The target is an anti-sigma factor antagonist from an Acidobacteriota bacterium.

Target sequence: MMQLEIGEKADVRIVRVKEAKLTYPNLSAFFAEVRQLVEGGTRKLLIDLSAVTYIDSASIGCLMDIYRLMQDRGGAVKLAGVQPRVETMISMTGVHKLIDLHREEGTALEAFGPAGGGKKKGKADA

Starting minibinder: NEEEEFIYLVENLNKEEHKVFDYLKDIYLEFSEEIKKIRDKGELKKAAKEVSRRKKYYAKKFKGSKVGLFVARFFERLDKQLIKVEKKLERRQ

A model of the two together, with the target as the first chain:
């Protein structure tokens, strides 16, 4: 059973992964929880990976599926608590170019505010 | 661009390609951790030789496959890491 902690601050839904490894056997539960939140109206999603020390390529693909789901719904996803080793694993795929990575939840939450909106504005929607 | 194509490639790997990708990823990470621990030019020389040997082996083994593109990317990152360590050791003189 995948261990997740669900939280919320303002309009940001926080999904904290309480597993040391985010790998294939755990993915269906993880994605199902996120899909439920998005169907329930979540448009700002923060995934906290602070407990995670390893991620496989299938799980990185799952993060991309979540990113595209959020984009399709006019929302955004950001990662927080990303440890250096996991950051390296994610960056080897180039995914860090699409999904913002933050060392801490606080920094990620701030990025969703007016400053986070500035990042979306950089896409040419003025 | 190349990053978007690389991301797309990862998203579309089949089951066997995922296994090979993760194998190469784990090799990269093992080398990367060993490179971080290098403290002298002798260790640097040994690491550079092994990285070069493995690069040649995997480039040949996976030539023409989707995962072969990751060999070049992963080992380029290791080469850059080795160069950074070399410069750091030269400054200690």
């Amino acid at each position: 059973m995948m261990q997740l902690e669900i939280g919320e601050k303002a309009d940001v839904r926080i999904v904290r992964v309480k597993e040391a490894k985010l790998t294939y056997p755990n993915l269906s539960a993880f994605f199902a929880e996120v899909r439920q939140l998005v169907e329930g109206g979540t448009r700002k999603l923060l995934i906290d990976l602070s407990a995670v020390t390893y991620i496989d390529s299938a799980s990185i693909g799952c993060l991309m599926d979540i990113y595209r789901l959020m984009q399709d719904r006019g929302g955004a996803v950001k990662l927080a608590g990303v440890q250096p080793r996991v950051e390296t694993m994610i960056s080897m795929t180039g995914v860090h170019k699409l999904i913002d990575l933050h060392r801490e939840e606080g920094t990620a939450l701030e990025a969703f505010g007016p400053a986070g909106g500035g990042k979306k504005k950089g896409k040419a929607d003025a | 661009n190349e990053e978007e194509e690389f991301i797309y490639l990862v998203e579309n790997l089949n089951k066997e390609e995922h296994k090979v990708f993760d194998y190469l990823k784990d090799i990269y990470l093992e080398f990367s951790e060993e490179i971080k621990k290098i403290r002298d030019k002798g260790e640097l020389k040994k690491a550079a030789k092994e990285v070069s040997r493995r690069k040649k082996y995997y480039a040949k083994k996976f030539k023409g496959s989707k995962v072969g593109l990751f060999v070049a990317r992963f080992f380029e990152r290791l080469d850059k890491q080795l160069i950074k360590v070399e410069k750091k050791l030269e400054r200690r003189q």

Nothing here is measured: every structure and every effect on binding is a model's prediction.

The first candidate is E11T+L29Q+R73Y. Binder Glu11 touches target Met64 and Arg68, Leu29 meets target Arg85, Thr88 and Met89, and Arg73 hydrogen-bonds to target Met92's backbone. Would it bind better or worse than the start?

Far worse, the model predicts, and no reliable pose emerges. Losing the Glu11 salt bridge to target Arg68 may contribute.

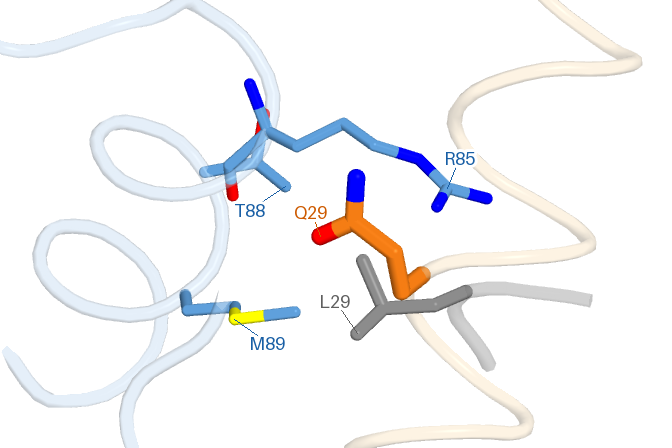
L29Q is shown near target Arg85, Thr88 and Met89, with the old side chain gray, the new orange and the target's residues blue. In every panel, a dashed line is a polar contact in that particular model; the text counts only contacts that most of the models share.

Binder Phe6 rests on target Thr93, Asp22 hydrogen-bonds to target Ser57, and Glu33 pairs with target Arg85. Would F6W+D22Y+E33L be a gain or a loss?

A large predicted loss, with the binder's placement uncertain. Disrupting two polar links is a plausible cause.

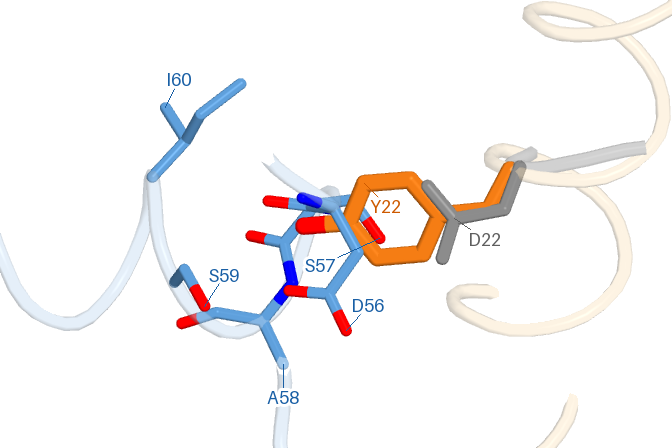
D22Y is overlaid on the earlier pose, beside target Asp56 through Ile60.

D22S+R73Q+R77L replaces the binder's hydrogen-bond partners for target Ser57, Met92 and Ser91, respectively. Is it true that recognition would suffer?

True, severely, by prediction. No dependable complex forms; perhaps serine and glutamine fall short, while leucine's side chain cannot hydrogen-bond.

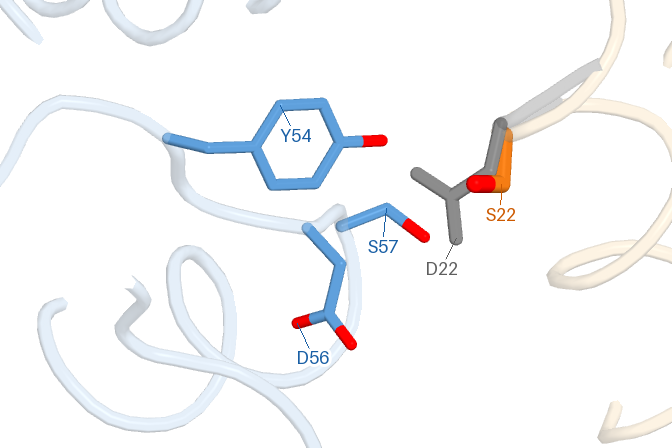
D22S is overlaid on the earlier pose, near target Tyr54, Asp56 and Ser57.

Binder Asp22 lies against target Asp56 and Ser57, and Leu29 against the target's Arg85–Met89 stretch. Does D22P+L29I represent an improvement?

No, a large computed regression, without a settled pose. Proline probably distorts the binder's second helix.

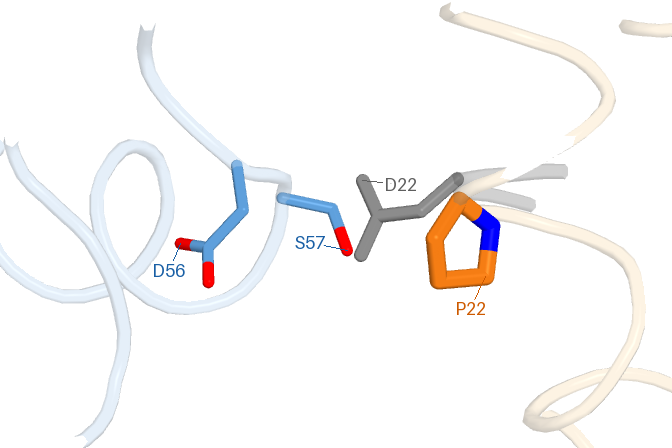
D22P is overlaid on the earlier pose, beside target Asp56 and Ser57.

Binder Ile7 nestles among target Met64, Gly94, Val95 and Leu98, while Phe21 and Asp22 both meet target Ser57. Does I7V+F21I+D22R make a better binder?

No, a much worse one is predicted, its docking unresolved. Arginine might complement target Asp56, but lost hydrogen bonds and smaller hydrophobic residues may outweigh that.

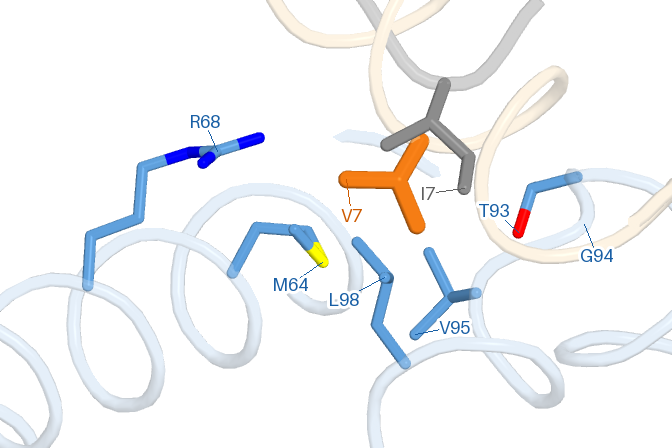
I7V is overlaid on the earlier pose, near target Met64, Val95 and Leu98.

Binder Lys25 hydrogen-bonds to target Tyr54 and Ile55 and touches target Met89 and Met92; binder Lys88 has no lasting contact. Would K25F+K88R bind better or worse?

Far better, by prediction, and it becomes the running best. Phe25 lies against target Arg85, Thr88 and Met89, and binder Asp26 gains a salt bridge to that arginine. Since Arg88 stays unengaged, the ring's fit on this partly nonpolar surface is the likelier explanation, though neither swap is tested alone.

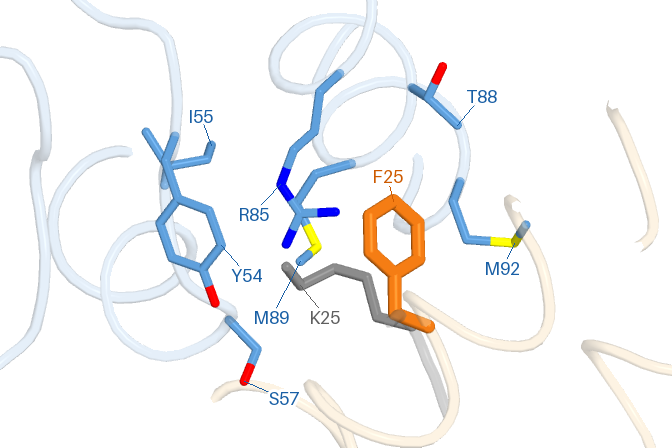
K25F is shown with target Tyr54, Arg85, Thr88 and Met89.

Binder Tyr28 and Arg77 both press against target Met92. Would Y28E+R77N be a gain or a loss?

A predicted loss. Both shorter, polar replacements only graze the methionine, suggesting that it needs more cover.

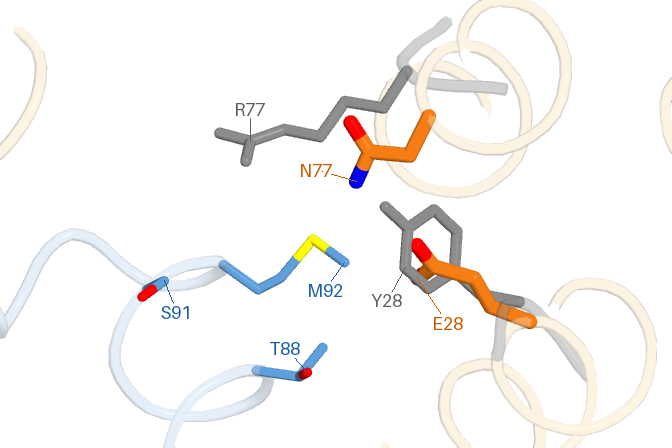
Y28E+R77N is shown with target Thr88, Ser91 and Met92.

Binder Phe6 contacts target Thr93, and Phe21 contacts target Ser57 and Met89. F6M+F21Q would impair recognition: true?

True, greatly, in the model. Met6 hardly reaches the threonine. Gln21 hydrogen-bonds to target Ser57 but leaves Met89, and binder Asp22 loses a bond to that serine. The new polar contact seems a poor trade for aromatic packing.

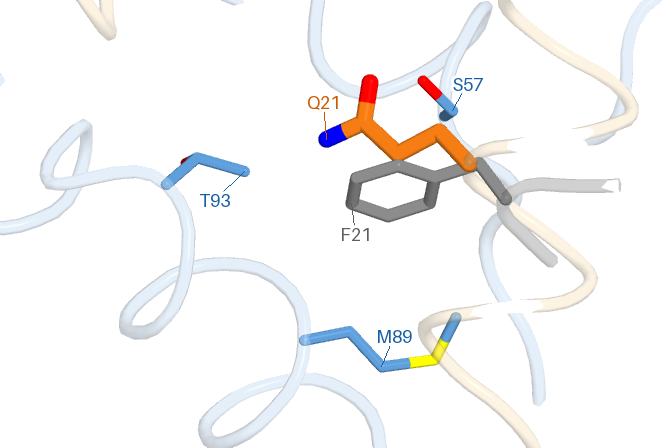
F21Q is shown with target Ser57, Met89 and Thr93.

Binder Val10 touches target Ile60, His18 hydrogen-bonds to target Ser57, and Arg77 leans on target Met92. Is V10I+H18I+R77M an improvement?

No, a steep predicted regression. Ile10 adds contacts and Met77 still meets the methionine, but Ile18 merely brushes target Ser57 and Ala58. The missing histidine hydrogen bond is a reasonable suspect.

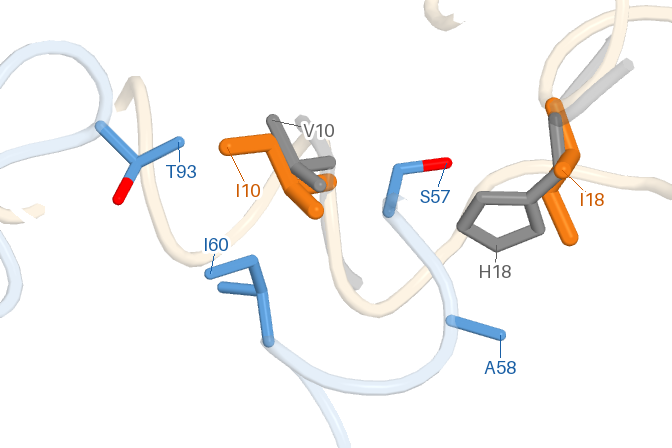
V10I+H18I is shown with target Ser57, Ala58, Ile60 and Thr93.

Binder Glu3 forms a salt bridge with target Lys97, His18 bonds to target Ser57, and Phe74 covers target Met92. Does E3F+H18F+F74H make a better binder?

No, a far worse one, with no trustworthy pose in the prediction. Possibly all three are mismatched: nonpolar rings face polar partners, and a polar ring faces methionine.

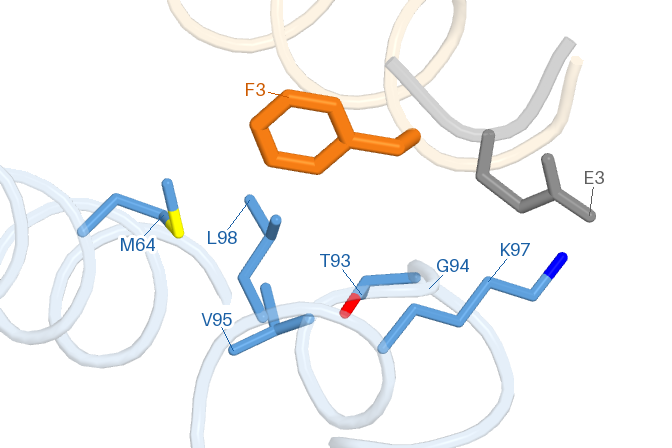
E3F is shown with target Gly94, Lys97 and Leu98.

Binder Phe6 sits on target Thr93, while binder Leu44 and Leu82 make no consistent target contact. Would F6A+L44V+L82R bind better or worse than the running best?

Better, the model predicts, and all three swaps carry forward. Ala6 still touches target Thr93, which gains a backbone hydrogen bond with binder Ile7 and contact with binder Val10. A smaller residue may let the first helix settle closer, though Val44 and Arg82, still unengaged, could act indirectly.

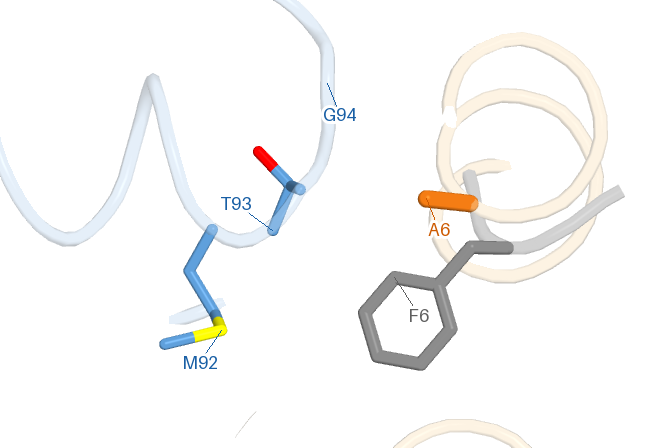
F6A is shown with target Met92, Thr93 and Gly94.

Binder Glu3 touches target Lys97, binder Tyr8 has no regular partner, and Phe70 skims target Met92. Would E3D+Y8A+F70M be a gain or a loss?

Neither: predicted binding is about the same, so the running best stands. Asp3 retains the charge and meets target Gly94 and Lys97, while Ala8 and Met70 remain peripheral, which probably explains the tolerance.

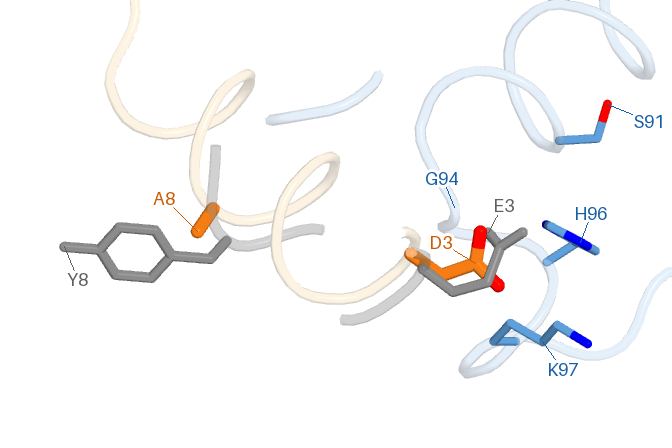
E3D+Y8A is shown with target Gly94, His96 and Lys97.

Binder Phe25 spans target Arg85, Thr88 and Met89, Tyr28 touches target Met92, and Arg73 bonds to the target backbone at Ser91 and Met92. Is it true that F25W+Y28F+R73L would impair recognition?

True, and the computed decline is large. Phe28 keeps its contact, but Trp25 holds only target Met89 and Leu73 loses the hydrogen bonds. An oversized ring and the missing arginine could both matter.

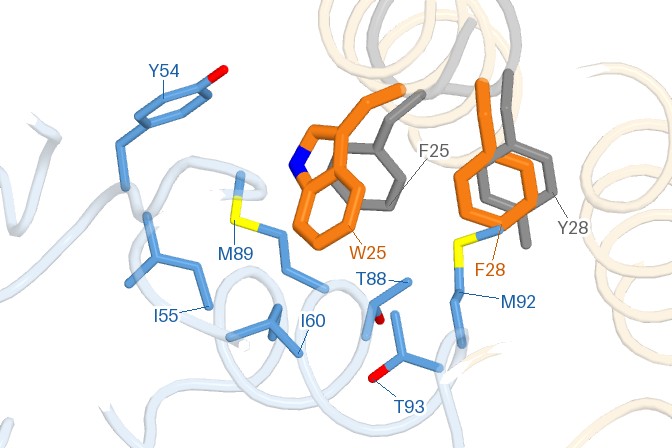
F25W+Y28F is shown with target Thr88, Met89 and Met92.

Binder Glu3, Asp22 and Phe74 engage target Lys97, Ser57 and Met92, respectively. Does E3Y+D22Y+F74Y represent an improvement?

No, a major predicted regression. Like every candidate replacing Asp22, it lacks a convincing pose. This suggests a small hydrogen-bond acceptor suits the start of the target's Ser57 helix, although that position never changes alone.

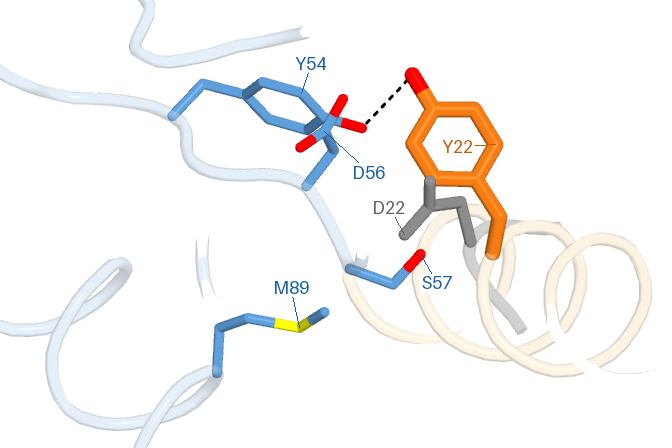
D22Y is shown with target Tyr54, Asp56, Ser57 and Met89.

Binder Glu11 meets target Met64 and Arg68, Phe25 covers the target's Arg85–Met89 patch, and Arg77 hydrogen-bonds to target Ser91. Does E11D+F25M+R77K make a better binder?

No, a much worse one is expected. Asp11 keeps the salt bridge but loses target Met64, Met25 touches only target Met89 and Met92, and Lys77 drops the serine bonds. Preserving charge or hydrophobicity apparently cannot substitute for reach and shape.

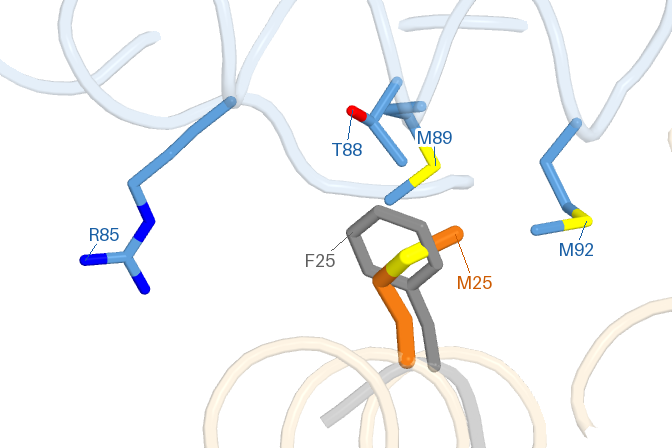
F25M is shown with target Arg85, Thr88, Met89 and Met92.

Binder Ile7 contacts target Met64, Gly94, Val95 and Leu98, and Glu11 pairs with target Arg68. Would I7L+E11L bind better or worse than the running best?

Worse, by prediction. Both leucines touch target Met64, and Leu7 keeps the backbone bond to target Thr93, but its other packing disappears, as does the salt bridge. Either loss could be responsible.

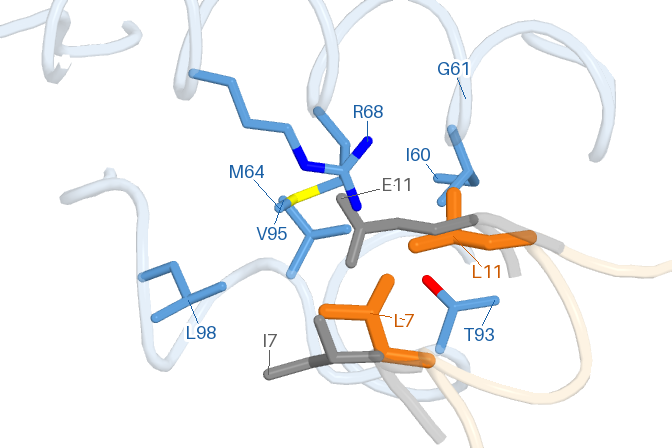
I7L+E11L is shown with target Met64, Arg68, Val95 and Leu98.

The best design overall carries F6A+K25F+L44V+L82R+K88R and is predicted to bind far better than the start: NEEEEAIYLVENLNKEEHKVFDYLFDIYLEFSEEIKKIRDKGEVKKAAKEVSRRKKYYAKKFKGSKVGLFVARFFERLDKQRIKVEKRLERRQ

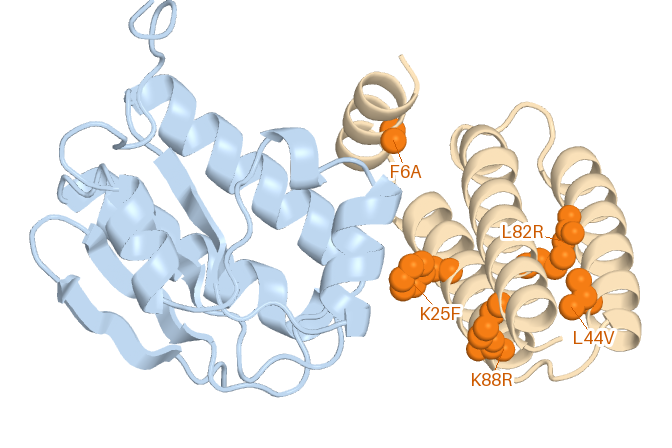
The final complex shows the target in pale blue and the binder in pale orange, with side chains that differ from the start as orange spheres.

Because swaps always come in groups, preferences at single positions are inferences. The predictions favor well-fitted hydrophobic side chains: binder Phe25 and Phe21 around target Met89, binder Tyr28 and Phe74 on target Met92, and binder Ile7 in the target's Met64–Val95–Leu98 patch, with a small residue at binder position 6.

They also favor keeping specific polar partners: binder His18 and Asp22 for target Ser57, binder Arg73 and Arg77 for target Ser91 and Met92, binder Glu11 for target Arg68, and an acid at binder position 3 near target Lys97. They disfavor shortening those arginines, replacing polar partners with hydrophobic residues, putting proline in the second helix, and exchanging Phe25 for a bulkier or more flexible side chain.